Interviewer: What is the target?

Designer: A ubiquitin-like domain-containing protein from a flowering plant, possibly just one domain of it. The binder is a nanobody.

Interviewer: The target sequence is MKVFVKTLKGARFEIEVKPEDKVSDVKKIIETVQGADVYPAGQQMLIYQGKVLVDGSTLEENKVDDNSFIVVMLSKSKSPSGEGSTTSAAQATKVIFNNAAILMLI

The starting nanobody, numbered sequentially rather than by an antibody scheme, is QVQLVESGGGLVQAGGSLRLSCAASGSTFGIDNMGWYRQAPGKQRELVAVIFLSGVPYYADSVEGRSTISSDNAKNTVYLQLSSLKPEDTAVYYCNAEKHNLERPGYMYEYWGQGTQVTVSS

Predicted starting complex, target first:
Amino acid sequence: MKVFVKTLKGARFEIEVKPEDKVSDVKKIIETVQGADVYPAGQQMLIYQGKVLVDGSTLEENKVDDNSFIVVMLSKSKSPSGEGSTTSAAQATKVIFNNAAILMLI
Amino acid sequence: QVQLVESGGGLVQAGGSLRLSCAASGSTFGIDNMGWYRQAPGKQRELVAVIFLSGVPYYADSVEGRSTISSDNAKNTVYLQLSSLKPEDTAVYYCNAEKHNLERPGYMYEYWGQGTQVTVSS
């Protein structure tokens, strides 16, 4: 299904998603479309009908329908780069240096 | 139909403070966010601040740290407190509201106030 994404600066774009996709998956899709230096997934906040969407929930659970609007904005409290390219929560979980695995995510 | 009425604009000295108010009336159920934009002479209209139904605020970089947006949901009213005002803050300030469209989900209704002038003298 198609969902529209609006930024607070007035830009608008569409993404292809599934009702079973999690909000966290949608954030990764937005990051891929816009670029990680512009909309890093770990800093995204998605808002649907004025309410913040929770990462672990699905679009279907939030009643997001075909052609719906989602607002994306960035949280300012967490914009790290190196270690901070993910929020602290994801941290130092033994990274194990699987650079190849990271490349496959993209 | 949503009607937006701004108040609180006027002339203020640099370094001063001002509180803008925007009251929404009419079909206000379903408003997703309310906010403030401003337009200075010769410039494009720019976002100042927005508050979502959840209570989450967003501030433009130009006013972050000097502004507070808040809402009184019982009165359908949104407030913008501006402090440490600069001559650069001189503009017409417009209230905005966005409401989701259940019949056309890919679209939103947008409503605008008439604007209130803020003038900051040095």
């Amino acid at each position: 299904m198609k969902v529209f994404v609006k930024t607070l600066k007035g830009a608008r774009f569409e993404i292809e998603v599934k009702p079973e996709d999690k909000v966290s998956d949608v954030k990764k899709i937005i990051e891929t479309v816009q670029g990680a230096d512009v909309y890093p997934a770990g800093q995204q906040m998605l808002i649907y009908q004025g309410k913040v969407l929770v990462d672990g929930s699905t679009l279907e659970e939030n009643k997001v329908d075909d052609n719906s609007f989602i607002v994306v904005m960035l949280s300012k409290s967490k914009s790290p780069s190196g270690e901070g390219s993910t929020t602290s929560a994801a941290q130092a979980t033994k990274v194990i240096f699987n650079n190849a695995a990271i490349l496959m995510l993209i | 139909q949503v009607q937006l009425v701004e108040s609180g604009g006027g002339l203020v000295q640099a370094g001063g403070s001002l509180r803008l108010s925007c009251a929404a009336s009419g079909s206000t159920f379903g408003i997703d966010n309310m906010g403030w934009y401003r337009q200075a002479p010769g410039k494009q209209r720019e976002l100042v601040a927005v508050i979502f139904l959840s209570g989450v605020p967003y501030y433009a970089d130009s006013v972050e740290g000097r502004s507070t947006i808040s809402s009184d949901n019982a009165k359908n009213t949104v407030y913008l407190q501006l402090s440490s005002l600069k001559p650069e803050d001189t503009a017409v300030y417009y209230c905005n509201a966005e409401k989701h469209n259940l019949e056309r989900p890919g679209y939103m209704y947008e409503y605008w106030g008439q604007g209130t002038q803020v003038t900051v003298s040095s």

Where does it sit?

Designer: On a sheet face, where CDR2 covers the target's hydrophobic Leu8, Met45, Ile47, Val71 and Met73 and meets its Gln49–Gly50 turn. CDR3 reaches target Lys6, Asn67 and Phe69. All structures and outcomes here are computed, not measured. Each design modifies the running best, and its mutations stay only if the prediction improves.

Interviewer: Take H100R with G106D, in CDR3. His100 lies against target Gln49, and Gly106 makes a backbone hydrogen bond with target Asn67. How does this variant bind?

Designer: More weakly than the start, by prediction. No reliable pose emerges, so neither new charge can be singled out.

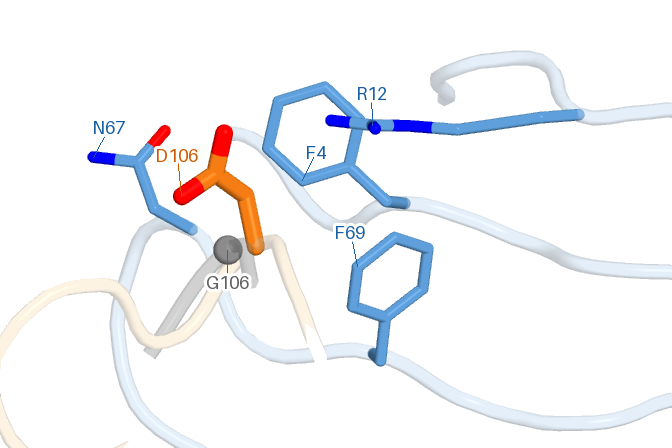
G106D overlaid near target Arg12, Asn67 and Phe69, with the old side chain gray, the new orange and target residues blue. These views use one predicted model apiece and draw its polar contacts as dashes; the text goes by what most predictions agree on, which may be fewer bonds.

Interviewer: Does G106S alone, at that glycine bonded to target Asn67, compromise recognition?

Designer: No, predicted recognition improves, making this the running best. Ser106 rests against Asn67 in place of the backbone bond, and as the pose shifts, binder Phe52 trades target Met73 for Gly50. A small polar side chain may suit this polar loop.

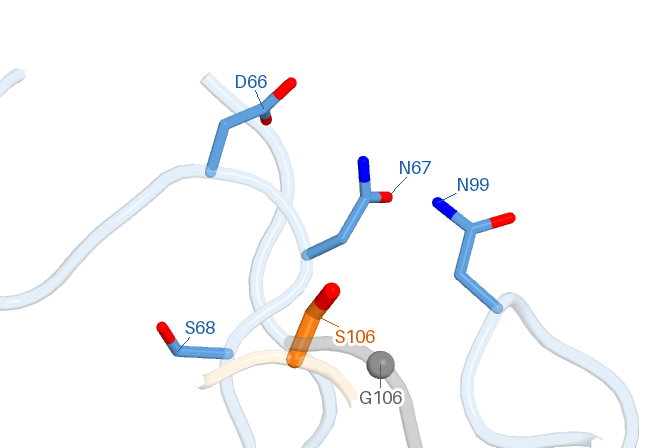
G106S beside target Asp66, Asn67 and Ser68.

Interviewer: V56I changes a CDR2 residue lying on target Met45 and Met73, and Y111I a CDR3 residue without steady contact. Which way does binding move?

Designer: Downward, in the prediction. The pose shifts, Ile56 only grazes target Met45 and Val52, and Ile111 makes no lasting contact. The longer side chain at 56 may fit less well, though either mutation could be responsible.

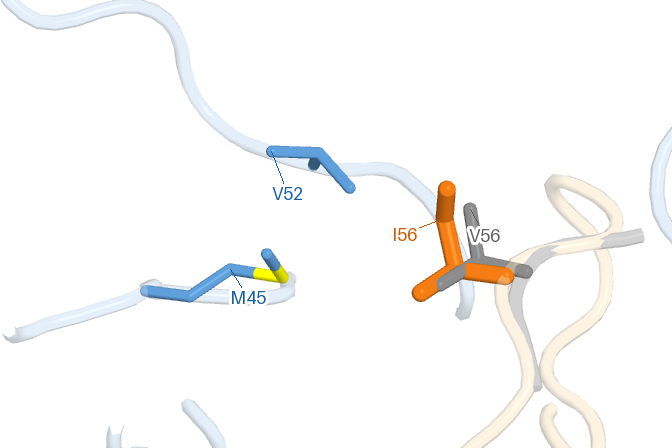
V56I beside target Met45 and Val52.

Interviewer: Next are E98D, S106G and Y107E, in CDR3. Glu98 forms a salt bridge with target Lys6, Ser106 touches target Asn67, and Tyr107 has no stable partner. Is binding gained or reduced?

Designer: Predicted binding is greatly reduced, in a different pose. Asp98 and Glu107 hold no steady contact, and Gly106 just brushes target Asn67, Ser68 and Phe69. Aspartate, one carbon shorter, may not reach the lysine, and the earlier serine gain is undone too.

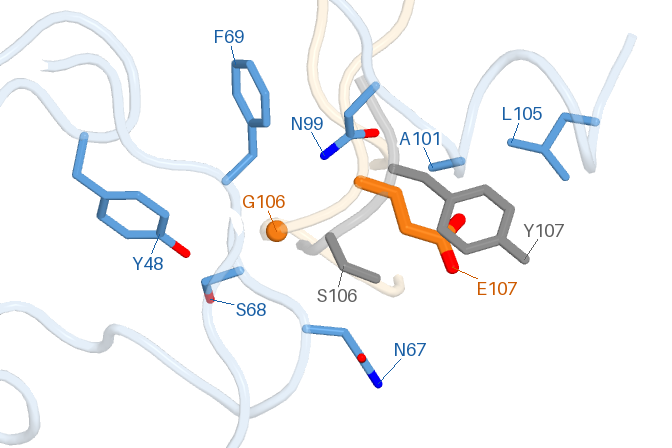
S106G and Y107E near target Asn67, Ser68 and Phe69.

Interviewer: How does H100R with S106D and Y107E compare? His100 meets target Gln49, Ser106 meets target Asn67, and Tyr107 has no regular contact.

Designer: It is expected to bind far more weakly, with no dependable pose. Arg100 and Asp106 again appear together in a weaker design, so their effects remain entangled.

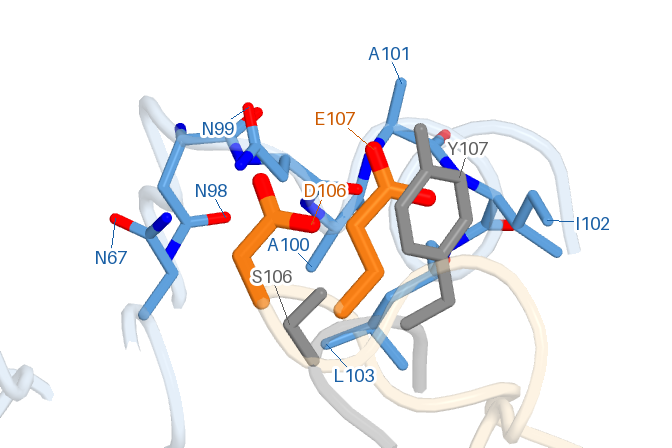
S106D and Y107E overlaid near target Asn67, Asn99 and Ala101.

Interviewer: Tyr58, in CDR2, lies against target Leu8 and Met73. Does Y58R compromise recognition?

Designer: Yes, severely, the prediction says. The model cannot place this variant confidently. Perhaps this version of the binder relies on the ring to cover those hydrophobic residues.

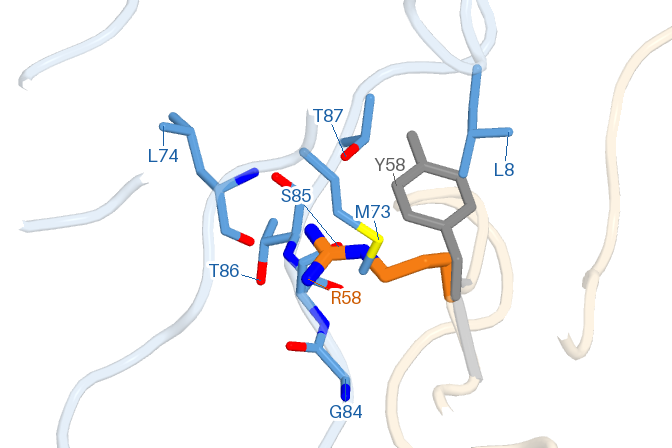
Y58R overlaid near target Leu8, Met73 and Leu74.

Interviewer: Gly30, in CDR1, has no steady target contact. Where does G30I take binding?

Designer: Sharply downward, as modelled, and the pose becomes uncertain. The contacts don't explain it.

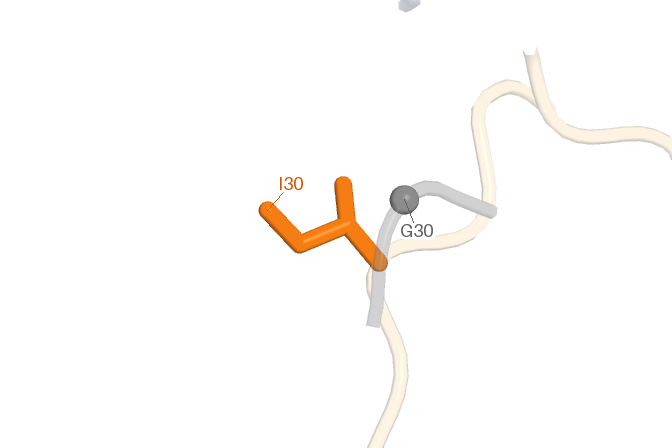
G30I overlaid, with no target residue close enough to draw.

Interviewer: Gly55, in CDR2, also lacks a steady contact. Is binding gained or reduced with G55S?

Designer: Reduced, by prediction. Ser55 finds no partner, but the pose shifts. Binder Val56 loses target Met45 and Met73, Phe52 swaps target Leu8 for Met73, and binder Asp61 gains a salt bridge with target Lys76. Glycine may permit a turn that keeps its neighbour seated.

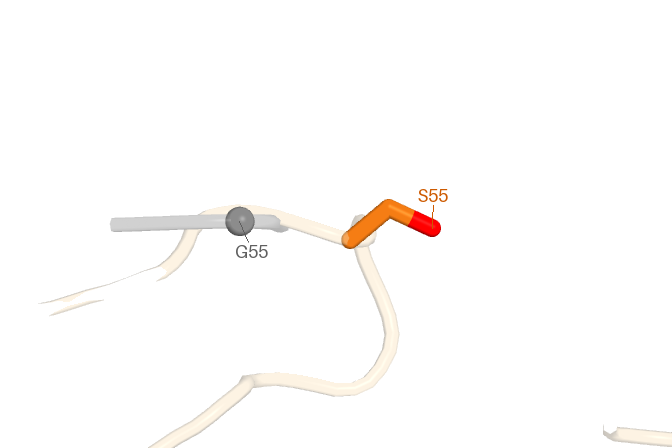
G55S, with no target residue near enough to show.

Interviewer: Consider V50I in CDR2 with K99A in CDR3. Neither old residue touches the target consistently in the running best. How does the variant bind?

Designer: More tightly, it is predicted, so both mutations carry forward. Ile50 lightly touches target Leu8, which binder Phe52 leaves as the pose shifts, while Ala99 has no steady contact. The extra carbon may help reach that leucine, but removing the lysine could matter as much.

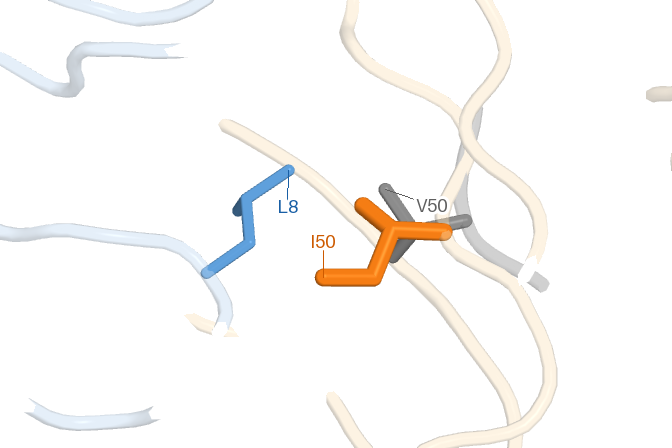
V50I beside target Leu8.

Interviewer: Now G30I, P57T and Y58R together. Gly30 has no lasting contact, Pro57 grazes target Met73, and Tyr58 covers target Leu8 and Met73. Is recognition compromised?

Designer: No, predicted recognition improves, and this becomes the running best, in a different pose. Arg58 lies along Leu8 and Met73 and hydrogen-bonds to the backbone of target Leu74. Ile30 and Thr57 make no steady contact. Arginine can offer both a hydrocarbon stem and a hydrogen-bonding tip. Yet G30I and Y58R each did badly alone, so their effects seem to depend on context, perhaps on Thr57, the intervening mutations or each other.

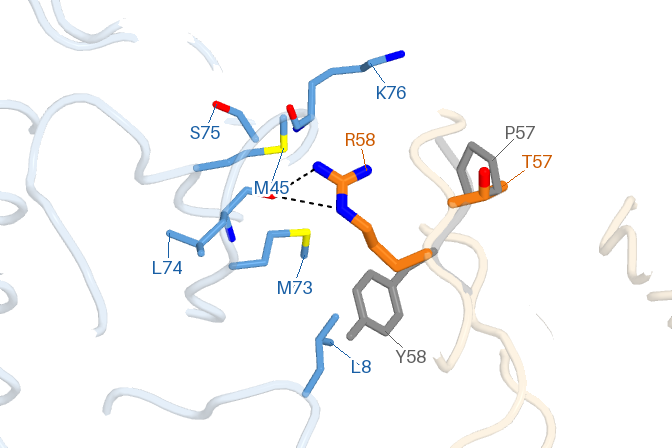
Y58R and P57T near target Leu8, Met73 and Leu74, with the old binder overlaid on the new pose.

Interviewer: T28G changes a CDR1 residue without steady contact. S54L changes a CDR2 serine that hydrogen-bonds to the backbone of target Gly50 through both backbone and side chain. Which way does binding go?

Designer: Downward, by prediction. Leu54 keeps the backbone bond and meets target Lys51 and Ile96, while Gly28 brushes target Ile106. In the shifted pose, binder Met34 and Leu53 reach target Ile102, and Leu53 bonds to target Ala101. These additions on the target's tail may not repay the lost serine hydroxyl.

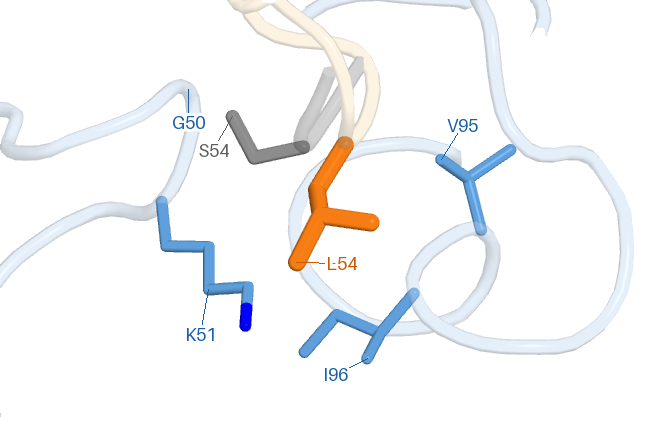
S54L near target Gly50, Lys51 and Ile96.

Interviewer: What about T28L, I31Y and V56M? Thr28 and Ile31 have no regular partners, and Val56 now sits on target Met45 and Ile47. Gained or reduced?

Designer: Greatly reduced, in the prediction. Met56 adds target Val52 and Met73, while Leu28 and Tyr31 make no steady contact. As the pose shifts, binder Glu64, Glu98 and Ser106 add contacts with target Lys76, Lys6 and Asp65, respectively. But binder His100 loses the hydrogen bond it has to target Gln49 in the running best. Extra bulk may displace the binder from a better fit.

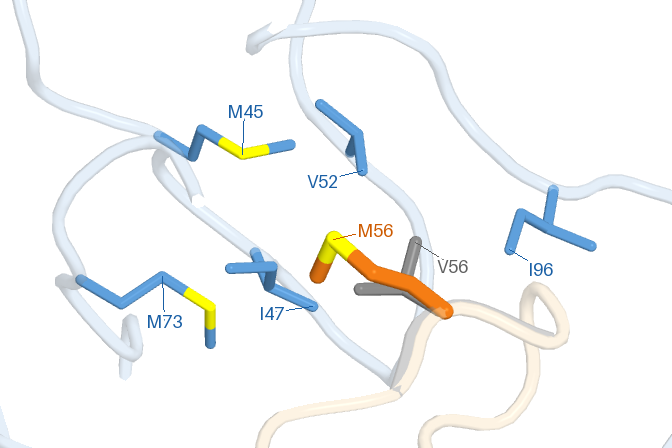
V56M among target Met45, Ile47, Val52 and Met73.

Interviewer: Leu53, in CDR2, rests on target Gly50. How does the L53D variant bind?

Designer: Far more weakly, the model predicts. Asp53 still touches Gly50 and forms a salt bridge with target Lys51, and the shifted pose pairs binder Glu64 with target Lys76. Exposed salt bridges often yield little, and probably don't offset stripping water from a carboxylate where leucine sat.

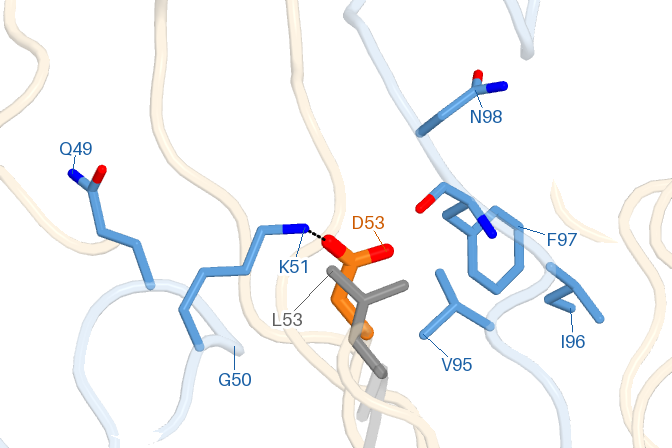
L53D near target Gln49, Gly50 and Lys51.

Interviewer: Phe52 sits against target Ile47, Gly50, Val71 and Met73. Does F52W compromise recognition?

Designer: Yes, predicted recognition suffers badly. Trp52 reaches target Leu8 but gives up Val71. The pose shifts, binder Ile50 loses Leu8, and His100 loses its hydrogen bond to target Gln49. The larger ring seems too big for this central spot.

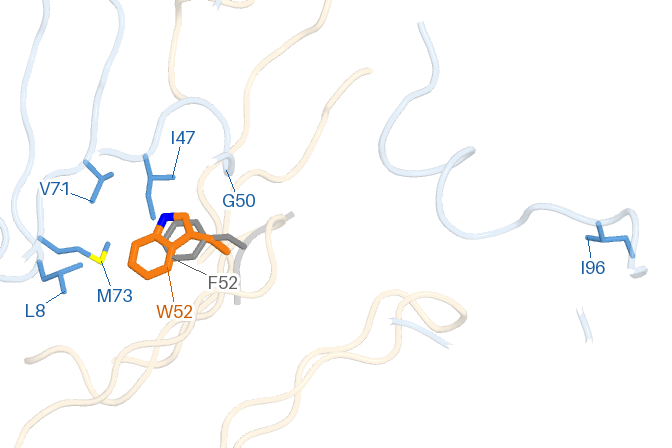
F52W among target Leu8, Ile47, Gly50, Val71 and Met73.

Interviewer: Take F29G, S54L and V56I. Phe29 grazes target Ile102, Ser54 bonds to target Gly50, and Val56 contacts target Met45 and Ile47. In what direction does binding move?

Designer: Steeply downward, as computed. Gly29 brushes target Met104, Leu54 exchanges its Gly50 bonds for contact with target Phe97, and Ile56 keeps only Met45. Binder Phe52 moves from Gly50 to target Leu8, and His100's bond to target Gln49 goes. Losing hold of that target turn is a plausible cause, though no mutation is isolated.

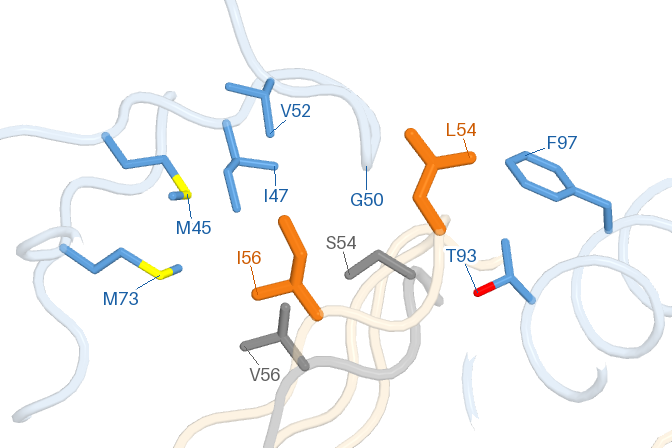
S54L and V56I near target Met45, Gly50 and Phe97.

Interviewer: In CDR1, Ile31 has no steady contact and Asp32 lies against target Gln49. Is binding gained or reduced with I31F and D32L?

Designer: Predicted binding is much reduced, with no trustworthy pose. Glutamine may prefer a polar neighbour, but the added ring could also distort the loop.

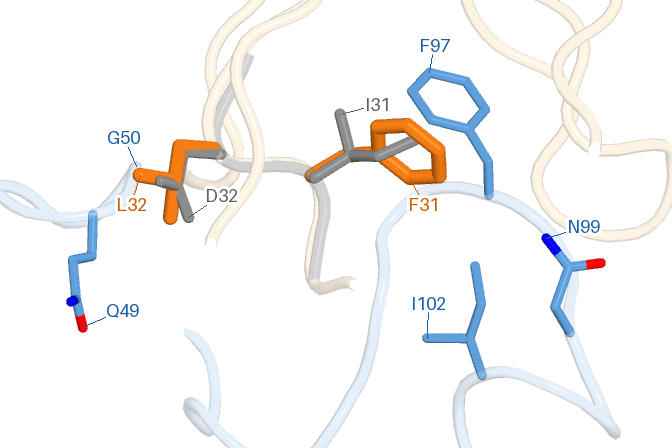
I31F and D32L overlaid near target Gln49, Gly50 and Phe97.

Interviewer: How does G26D with F52Y and S54V compare? Gly26 skims target Ala101, Phe52 covers target Ile47, Gly50, Val71 and Met73, and Ser54 bonds to Gly50.

Designer: It is predicted to bind far more weakly, and no pose is convincing. Tyrosine would bring a hydroxyl to a hydrophobic patch, while valine removes one that bonds to the target. Either could hurt, as could the new charge.

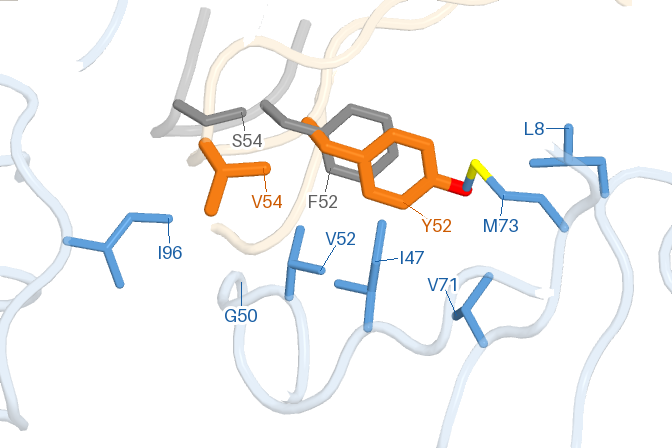
F52Y and S54V near target Ile47, Gly50 and Val71.

Interviewer: Neither Ile30 nor Ile31 touches the target steadily. Do I30R and I31T compromise recognition?

Designer: Yes, heavily, by prediction. Arg30 comes close to target Lys51, and Thr31 grazes target Ile102. Binder Phe52 loses target Gly50, and His100 its bond to target Gln49. Repulsion between the positive charges may drive that shift.

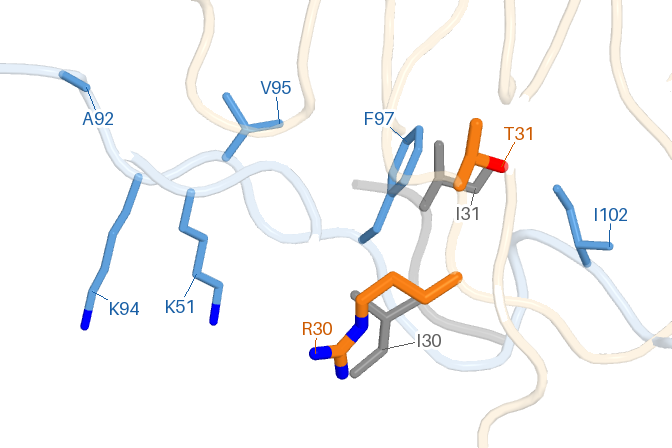
I30R and I31T near target Lys51 and Ile102.

Interviewer: Which design is best overall?

Designer: The one carrying G30I, V50I, P57T, Y58R, K99A and G106S. It is predicted to bind far better than the start, with moderate confidence in the interface. Its sequence is QVQLVESGGGLVQAGGSLRLSCAASGSTFIIDNMGWYRQAPGKQRELVAIIFLSGVTRYADSVEGRSTISSDNAKNTVYLQLSSLKPEDTAVYYCNAEAHNLERPSYMYEYWGQGTQVTVSS

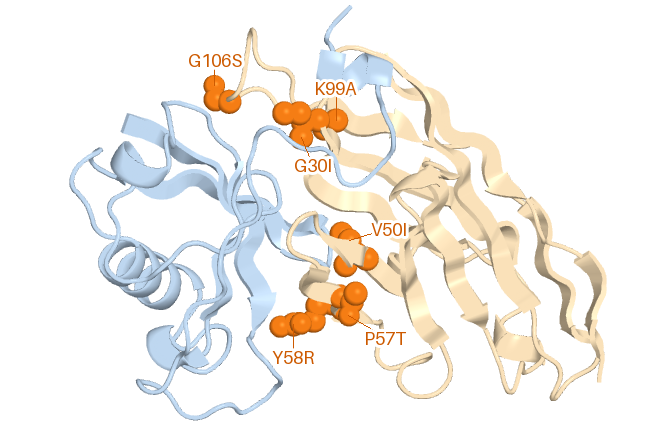
The final complex, with the target pale blue, the binder pale orange and the changed side chains as orange spheres.

Interviewer: What does this target want from a binder?

Designer: The predictions favor closely fitted hydrophobic side chains in CDR2: Phe52 on target Ile47, Val71 and Met73, Ile50 on Leu8, Val56 on Met45 and Ile47, and Leu53 on Gly50. Small, polar Ser54 bonds to Gly50, with flexible Gly55 beside it. Arg58 covers target Leu8 and Met73 and bonds to Leu74, but is favored only alongside the other retained mutations.

Around that core they favor polar partners: binder Asp32, His100 and the Pro105 backbone at target Gln49, Glu98 reaching target Lys6, and small Ser106, now against target Ser68. Binder Met108 adds hydrophobic cover on target Phe69.

They disfavor tryptophan at binder position 52, aspartate at 53 and serine at 55. Less certainly, since these came in combinations, they argue against enlarging 56, losing the hydroxyl at 54, shortening 98 or putting positive charge near target Lys51. Extra contacts tend not to help when the hold on the target's Gln49–Gly50 turn loosens.